The binder covers a patch on the N-terminal domain of a Crinkler effector protein from Rhizophagus irregularis. This surface combines the proline- and lysine-rich start of the chain with a strand tyrosine, several loops and a few charged helix residues. The binder is an antibody Fv, made of VH and VL chains.

Target: MPPKKAPIYCLVNGDPENSVFGIKYDKNTTVDELKEIIYTKKKNAFADIDYPDLTLYKVNINLNTDNPQRTALTTPNATIVGDFGGQVLRPMDNIEEKFPTPANGHIHVIVDVPAVPATIGK

Starting design: VH: EVKLQESGAELVKPGASVKLSCKASGYTFTNYSMDWVKQRPGQGLEWIGNIDAKNGNTNYNEKFKNKATLTVDTSSSTAYMQLSSLTSDDSAVYYCARSGGPDDDDDDDDEVFWGQGTSVTVSS VL: DIVMTQSQKFMSTSVGDRVSITCKASQNNVLDASWYQQKPGKSPKPLIYWTDARATGVPDRFTGSRSGTDFTLTISNVQSEDLADYFCEQDVNNTPTFGAGTKLELK

Here is the predicted structure of the unmutated complex.
């Protein structure tokens, strides 16, 4: 019987479902601040990356049922936009405005770590 | 100041019914739900169900669906639980607890508030 | 049904110790837990919501955490007033279930 305002549940793209983690926020919290909190909380996942380089996607993946989005969490090469319906969050976006009623037992944010700038062609 | 005043201890016979009350004060009764929880001696807590104080909508734990009936009287800011067909397994302390309202957003005043409990003893 | 298992029914401690009370969820969709303190003859009192958020008036020595389906309430610098029963709770689909409780006692 907790207060109705659930945390924002996040998963780093490619991590298993049991690595979901919750972030508490207030009415003034922005996506940029959420990136910083995530970065601090999951430092081992972000070698050689600064927190502003993270891209956050709004999703709504229900873990309370078996469904295609949940199955895609274990599917090789699943895409954030195509398979999870992810919508990019802008750094200045307000978290409470983007997630007015975050559902319990759902993943709300996928964290995308930018690709290492390497030989991958443009 | 939020208060939940539960009715007094009950000593009842098997097969009877009892109606427990939970009178609320210090907050807007119709903005919140009322939960009911059972605790037998030396055992954990069992959620019985809740009732939306604004519209009377109920949700029950399946285990208690045929045992408990939840109602509210908004004019007196009082929630009720009737327990039917009482057996010795129904001997317990019963709590009412105020929980977040139906349209709650980010109000920190939504913390759960527990009544003092009502002891029910079913004795042959 | 989602079962919350507190495997330790009793824990003995001394004032000043650090103790950890554990609670395991039976399903992976349990992403958070609440914790309640109950003293003899009293109603439960909220301690922790949403895994690690302290309820109003709860001292900093109470902390909560999660690893997978394992939830932990940690009490640092135990005080005599912390001797009580502790229950975890999950609330998936607005259908709470509680652990059986862990009693914290003095050695």
């Amino acid at each position: 019987m907790p207060p109705k305002k659930a945390p924002i549940y996040c998963l780093v793209n490619g991590d298993p479902e049991n690595s979901v983690f919750g972030i508490k926020y207030d009415k003034n919290t922005t996506v940029d601040e959420l990136k910083e909190i995530i970065y601090t909380k999951k430092k081992n996942a972000f070698a050689d990356i600064d927190y502003p380089d993270l891209t956050l996607y709004k999703v709504n993946i229900n873990l309370n049922t078996d469904n295609p989005q949940r199955t895609a969490l274990t599917t090789p090469n699943a895409t954030i936009v195509g398979d999870f319906g992810g919508q990019v969050l802008r750094p200045m976006d307000n978290i409470e405005e983007k997630f007015p009623t975050p559902a319990n037992g759902h993943i709300h944010v996928i964290v995308d770590v930018p690709a290492v700038p390497a030989t991958i062609g443009k | 100041e939020v208060k939940l005043q539960e009715s007094g201890a009950e000593l009842v016979k098997p097969g009877a019914s009892v109606k427990l009350s939970c009178k609320a004060s210090g907050y807007t009764f119709t903005n919140y739900s009322m939960d009911w929880v059972k605790q037998r001696p030396g055992q954990g807590l069992e959620w019985i169900g809740n009732i939306d104080a604004k519209n009377g909508n109920t949700n029950y734990n399946e285990k208690f669906k045929n045992k408990a009936t939840l109602t509210v009287d908004t004019s007196s800011s009082t929630a009720y639980m009737q327990l039917s067909s009482l057996t010795s397994d129904d001997s317990a302390v019963y709590y009412c607890a105020r929980s977040g309202g139906p349209d709650d957003d980010d109000d920190d005043d939504d913390e759960v508030f527990w009544g003092q409990g009502t002891s029910v003893t079913v004795s042959s | 049904d989602i079962v919350m298992t507190q495997s330790q029914k009793f824990m003995s401690t001394s004032v000043g110790d650090r103790v950890s009370i554990t609670c395991k969820a039976s399903q992976n969709n349990v992403l958070d837990a609440s914790w309640y303190q109950q003293k003899p003859g009293k109603s439960p009192k909220p301690l922790i919501y949403w895994t690690d958020a302290r309820a109003t008036g709860v001292p900093d020595r109470f902390t909560g955490s999660r690893s997978g389906t394992d939830f932990t309430l940690t009490i640092s610098n135990v005080q005599s007033e912390d001797l009580a029963d502790y229950f975890c709770e999950q609330d998936v689909n607005n259908t709470p279930t509680f652990g059986a409780g862990t009693k914290l006692e003095l050695k």

All structures and binding outcomes here come from computation, not measurement. Numbering is sequential along each chain. Binder residues carry VH or VL, and residues without a prefix belong to the target.

At the outset, VH D35, VH V112, VH W114 and VL E89 surround M1, while VL Y49 and VL W50 lie against P2 and P3. VL L31 nestles among Y9, V20, L63 and G105. Each mutant is compared with the current lead, initially the starting design.

## Mutant 1

Problem: What does VL V92→L do in CDR-L3?

Solution: The swap is expected to enhance affinity. Valine only grazes N64 and N104, whereas leucine rests against N104 and hydrogen-bonds to it through the backbone. VL E89 also packs against M1. The longer side chain probably fits this loop better, offsetting lost backbone hydrogen bonds from VH G101 to K4 and VL D91 to N104. This mutant becomes the current lead.

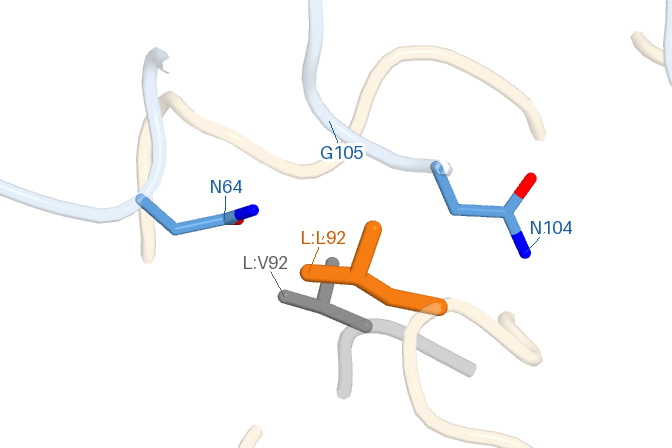
VL V92→L near target N64, N104 and G105, with the old side chain gray, the new one orange and target residues blue. Here and below, any dashes link polar atoms that lie close in one sampled model; the description keeps to bonds found in a majority of the models.

## Mutant 2

Problem: How does VH G100→S / VL D32→Y, in CDR-H3 and CDR-L1, fare?

Solution: It is expected to be a much weaker binder. In the current lead, VH G100 brushes K4, and VL D32 packs and hydrogen-bonds with Y9. The mutant yields no reliable pose, so its contacts are unknown. A bulky tyrosine may crowd Y9, but the swaps are not separated here.

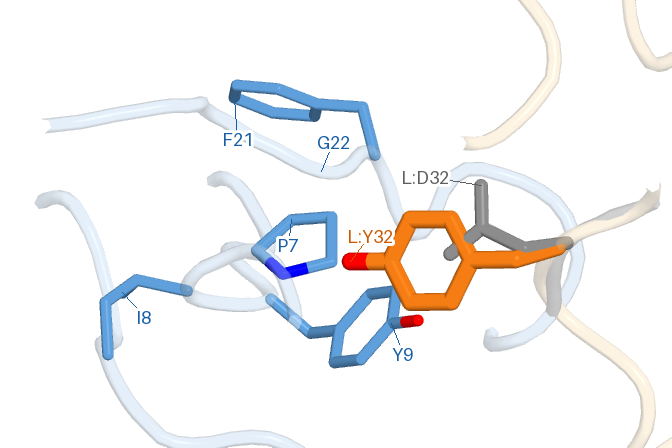
VL D32→Y laid onto the earlier pose, with target P7, I8, Y9, F21 and G22.

## Mutant 3

Problem: What follows from VH D35→I in CDR-H1?

Solution: Affinity is expected to fall. Both side chains pack against M1, and VH D110 loses its contact with P3. Although isoleucine seems a natural partner for methionine, aspartate may better suit the positive amino terminus nearby.

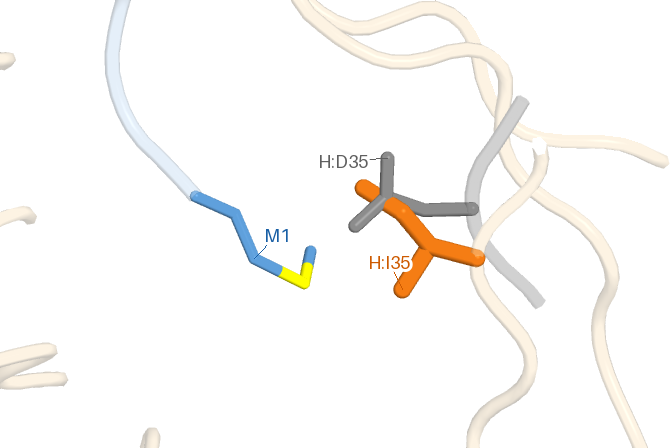
VH D35→I beside target M1.

## Mutant 4

Problem: What happens with VH G100→S / VL D91→A, one swap in each CDR3?

Solution: Affinity is expected to stay about the same. Serine skims K4 as glycine did, and alanine keeps aspartate's contact with P2, though VL E89 stops packing against M1. The current lead stays. Since VH S100 is tolerated here, VL Y32 is the likelier cause of mutant 2's result.

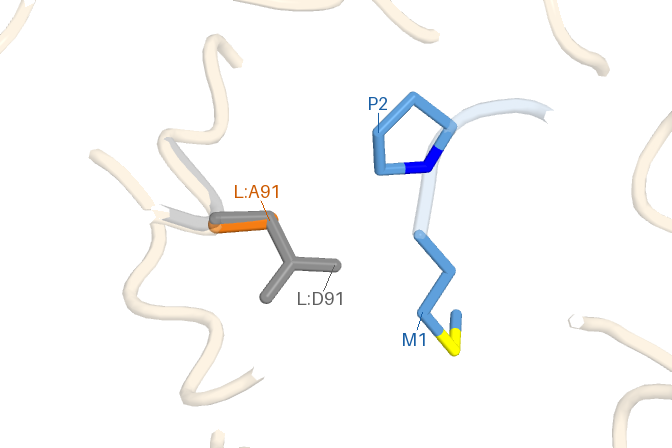
VL D91→A with target M1 and P2.

## Mutant 5

Problem: How does VH D110→L / VL L92→T, also spanning both CDR3 loops, compare?

Solution: A weaker binder is expected. VH L110 still meets P3, but VL T92 gives up the packing and backbone hydrogen bond at N104. VL Y49 and VL W50 both leave P2, and new contacts with M1 and K24 apparently do not compensate. Threonine's valine-like shape may undo the first gain, though either swap could contribute.

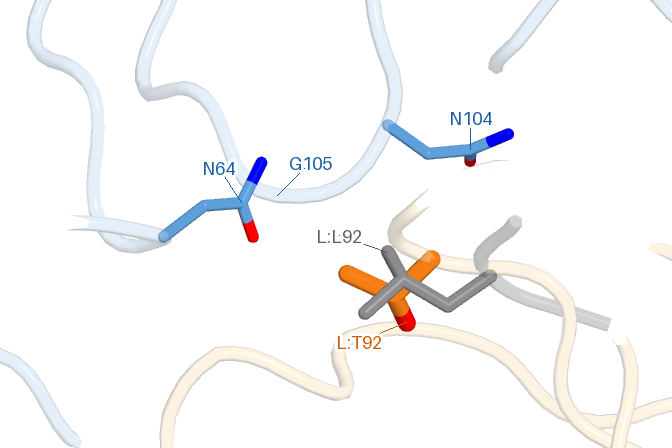
VL L92→T near target N64, N104 and G105.

## Mutant 6

Problem: What comes of VH G101→W / VL Y49→V, in CDR-H3 and the VL framework?

Solution: The pair is expected to reduce affinity sharply. Tryptophan reaches K5, where glycine only skirted K4. Valine, however, loses the tyrosine's packing against P2 and P3, and VH D110 also leaves P3. Aromatic rings stack well on prolines, so that loss is a plausible cause, as is stiffening the loop by removing glycine.

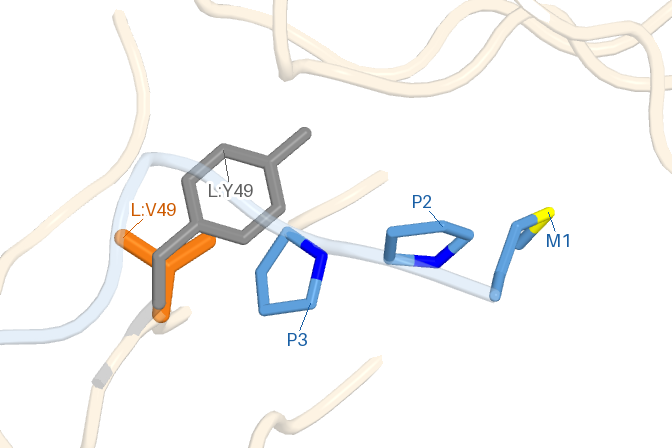
VL Y49→V with target M1, P2 and P3.

## Mutant 7

Problem: What is the effect of VL N29→H in CDR-L1?

Solution: This mutant is expected to be a weaker binder. Histidine retains the packing against L63 and N64 but lacks asparagine's hydrogen bond to N64. The small amide probably has the better geometry for that bond.

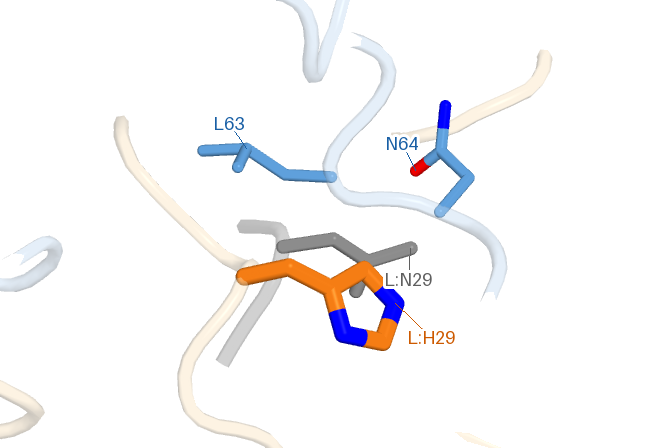
VL N29→H beside target L63 and N64.

## Mutant 8

Problem: What does VH G100→S / VH D104→N do within CDR-H3?

Solution: A stronger binder is expected. VH S100 now packs against K4, and VH N104 makes a backbone hydrogen bond to it, where aspartate had no stable contact. VH D110 bonds to the K4 backbone and VL D52 forms a salt bridge with K24, although VH D106 approaches the like-charged E96. Removing one charge may help this very acidic loop settle, but neither swap is tested alone. Both enter the current lead.

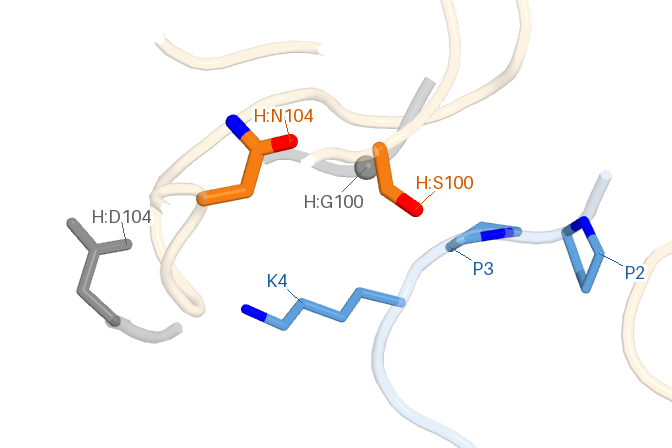
VH G100→S / VH D104→N with target P2, P3 and K4.

## Mutant 9

Problem: How does VL S34→G / VL A53→S, in CDR-L1 and CDR-L2, perform?

Solution: These swaps are expected to reduce affinity. Glycine loses a faint contact with P2, while VL S53 replaces alanine's packing against K24 with a hydrogen bond. VH S100 also gains a bond to the K4 backbone, and VH D107 a salt bridge with K27. These gains do not explain the decline, and either swap may be responsible.

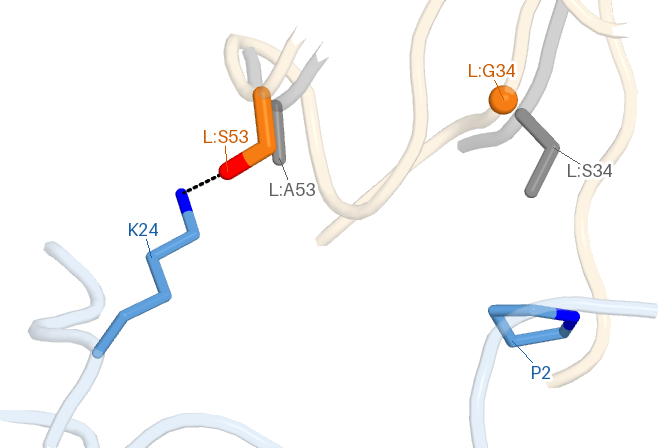
VL S34→G / VL A53→S with target P2 and K24.

## Mutant 10

Problem: What about VL A53→Q alone?

Solution: Here, affinity is expected to drop. Glutamine packs against K24 as alanine did, but the VL D52 salt bridge to K24 and the VL L92 hydrogen bond to N104 disappear, despite added contacts at M1 and K4. With mutant 9, this suggests that a small nonpolar residue suits the lysine's hydrocarbon stem.

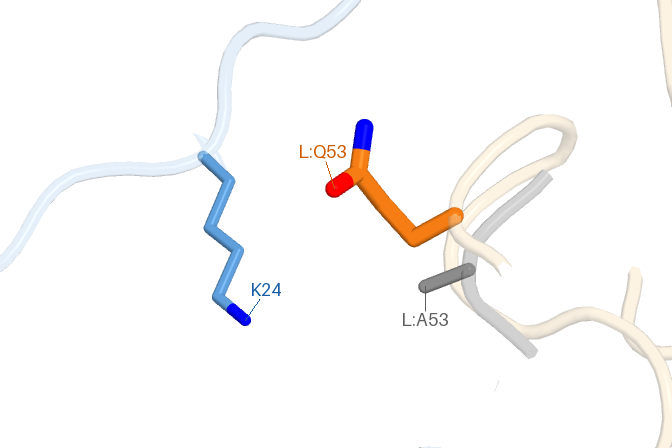
VL A53→Q beside target K24.

## Mutant 11

Problem: What results from VH S100→K / VH D110→Y in CDR-H3?

Solution: The mutant is expected to be a far weaker binder. The pose shifts, and VH K100 is left with little contact at K4. VH Y110 trades P3 and K4 for K5 and the Y25 backbone, while VH P102 and VH N104 lose their backbone hydrogen bonds to K4. Adding a positive charge and removing a negative one probably suits this lysine-rich segment poorly, and bulk may also matter.

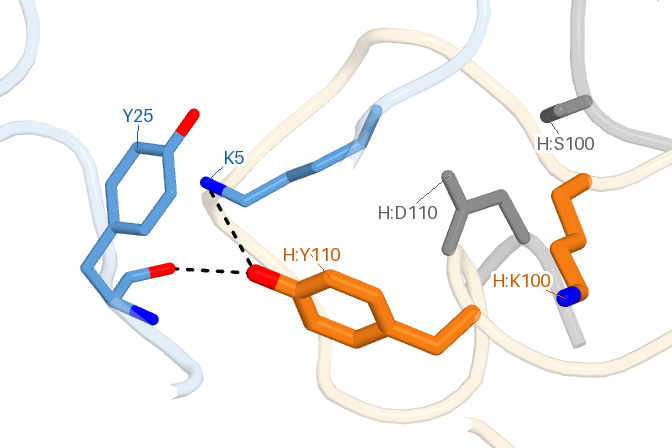
VH S100→K / VH D110→Y with target K5 and Y25, the old binder laid onto the new pose.

## Mutant 12

Problem: How does VL D32→S / VL D52→E, in CDR-L1 and CDR-L2, turn out?

Solution: The combination is expected to enhance affinity. Serine keeps only a light touch on Y9, without aspartate's hydrogen bond. Glutamate bridges to K41 alone, whereas VL D52 reached both K24 and K41. The contacts therefore do not account for the gain. Serine may be easier to bury, or glutamate may reach K41 more comfortably. Both swaps join the current lead.

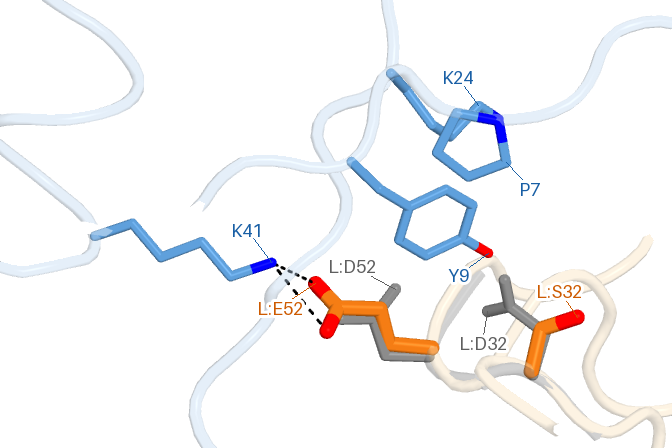
VL D32→S / VL D52→E with target P7, Y9, K24 and K41.

## Mutant 13

Problem: What does VH E111→M / VL Y49→M do in CDR-H3 and the VL framework?

Solution: A large reduction in affinity is expected. Neither methionine holds a contact, so the tyrosine's packing against P2 and P3 and the glutamate's slight touch on P3 are gone. VL W50 loses its bond to the P3 backbone, and VH P102 and VH N104 lose theirs to K4. As in mutant 6, the missing ring is a suspect, but it is again not the only change.

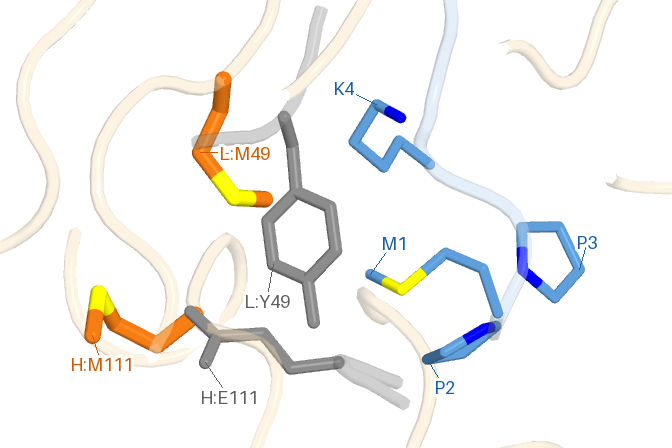
VH E111→M / VL Y49→M with target M1, P2, P3 and K4.

## Mutant 14

Problem: What is the effect of VL S32→V in CDR-L1?

Solution: It is expected to be a much weaker binder. Valine packs against Y9 more than serine does, and hydrogen bonds appear at P2, L63 and N104, so the contacts offer no explanation. The aspartate, tyrosine, serine and valine results together suggest a preference for a small polar side chain.

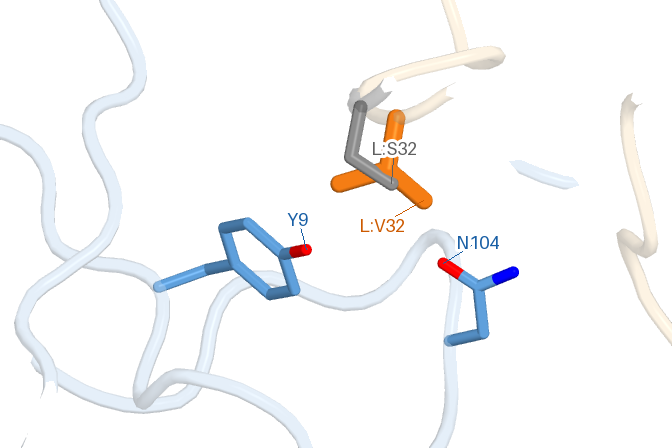
VL S32→V with target Y9 and N104.

## Mutant 15

Problem: How does VH E111→Y fare in CDR-H3?

Solution: This swap is expected to reduce affinity greatly. Tyrosine packs against P3, which glutamate scarcely reached, and VH S100 joins it. However, VH D110 leaves P3 and VH P102 loses its bond to K4. As mutant 13 also hints, the glutamate may matter for loop shape or for attraction to nearby lysines.

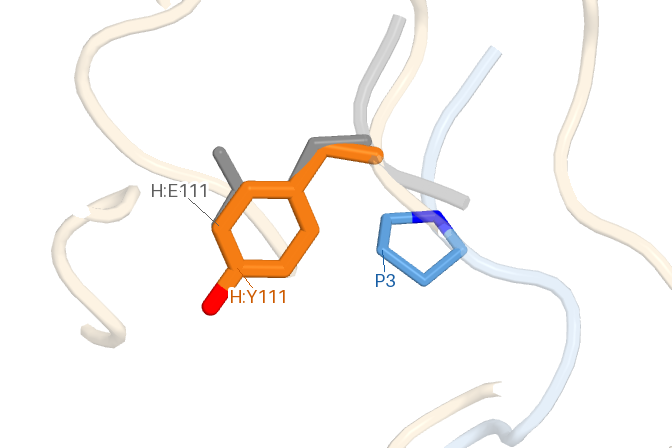
VH E111→Y beside target P3.

## Mutant 16

Problem: What follows from VL L92→Q in CDR-L3?

Solution: The result is expected to be a weaker binder. Glutamine abandons leucine's packing and backbone bond at N104 and hydrogen-bonds to N64 instead. VL N29 loses its own bond to N64 and turns to the L63 backbone. Of the residues tried here, leucine seems best able to combine reach with nonpolar packing.

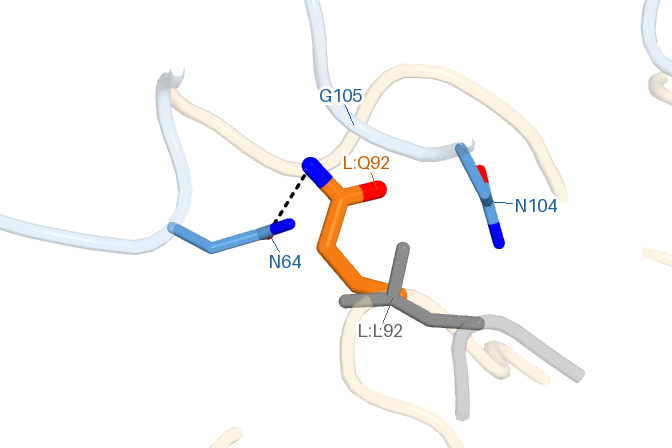
VL L92→Q near target N64, N104 and G105.

## Mutant 17

Problem: What does VL E52→K do in CDR-L2?

Solution: Affinity is expected to fall steeply. The salt bridge with K41 gives way to two positive charges close together. That repulsion likely outweighs the added contacts at N64 and N104.

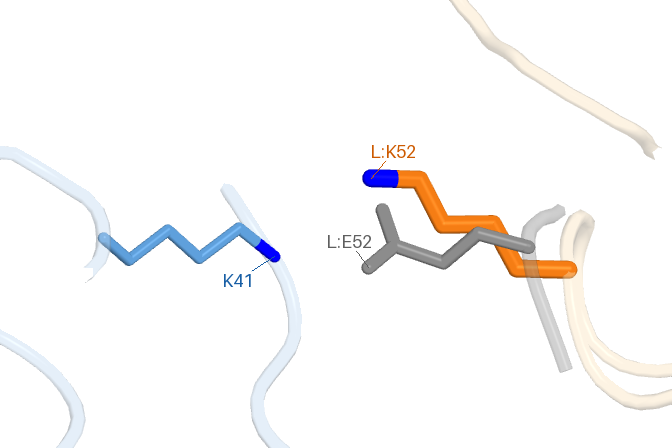
VL E52→K beside target K41.

## What the predictions favor

Mutant 12 is the best design overall and is expected to be a much stronger binder than the start, with a confidently modelled interface. It carries VH G100→S / VH D104→N / VL D32→S / VL D52→E / VL V92→L.

Final design: VH: EVKLQESGAELVKPGASVKLSCKASGYTFTNYSMDWVKQRPGQGLEWIGNIDAKNGNTNYNEKFKNKATLTVDTSSSTAYMQLSSLTSDDSAVYYCARSSGPDNDDDDDDEVFWGQGTSVTVSS VL: DIVMTQSQKFMSTSVGDRVSITCKASQNNVLSASWYQQKPGKSPKPLIYWTEARATGVPDRFTGSRSGTDFTLTISNVQSEDLADYFCEQDLNNTPTFGAGTKLELK

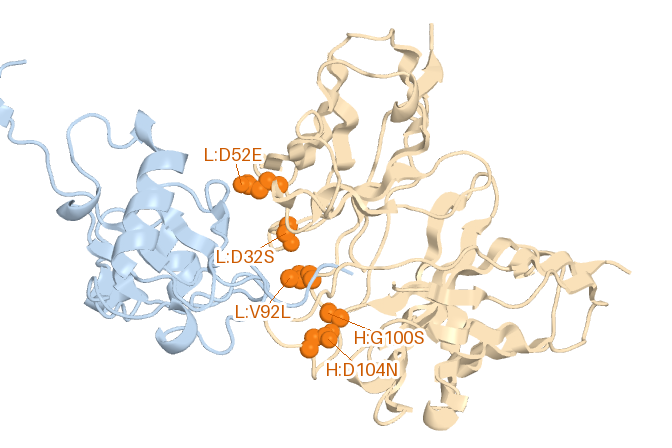
The final complex, with the target pale blue, the binder pale orange and side chains that differ from the start as orange spheres.

The predictions favor a close hold on the target's first residues. VH D35, VH W114 and VL E89 surround M1, and the aromatic rings of VL Y49 and VL W50 cover the prolines. K4 is held by VH S100 and by hydrogen bonds from VH P102, VH N104 and VH D110, in a loop that keeps its acidic VH D106 and VH E111.

Elsewhere, they favor an acid at VL 52 facing K41, alanine at VL 53 beside K24, asparagine at VL 29 for N64 and leucine at VL 92 against N104. Near Y9, the untested VL L31 supplies nonpolar packing, while VL 32 does best small and polar.

They disfavor positive charge facing the target's lysines, nonpolar or aromatic replacements at VH 35, VH 111 and VL 32, and probably loss of the VL Y49 ring. Extra contacts alone are no guide, since several mutants gain them and are still expected to be weaker binders.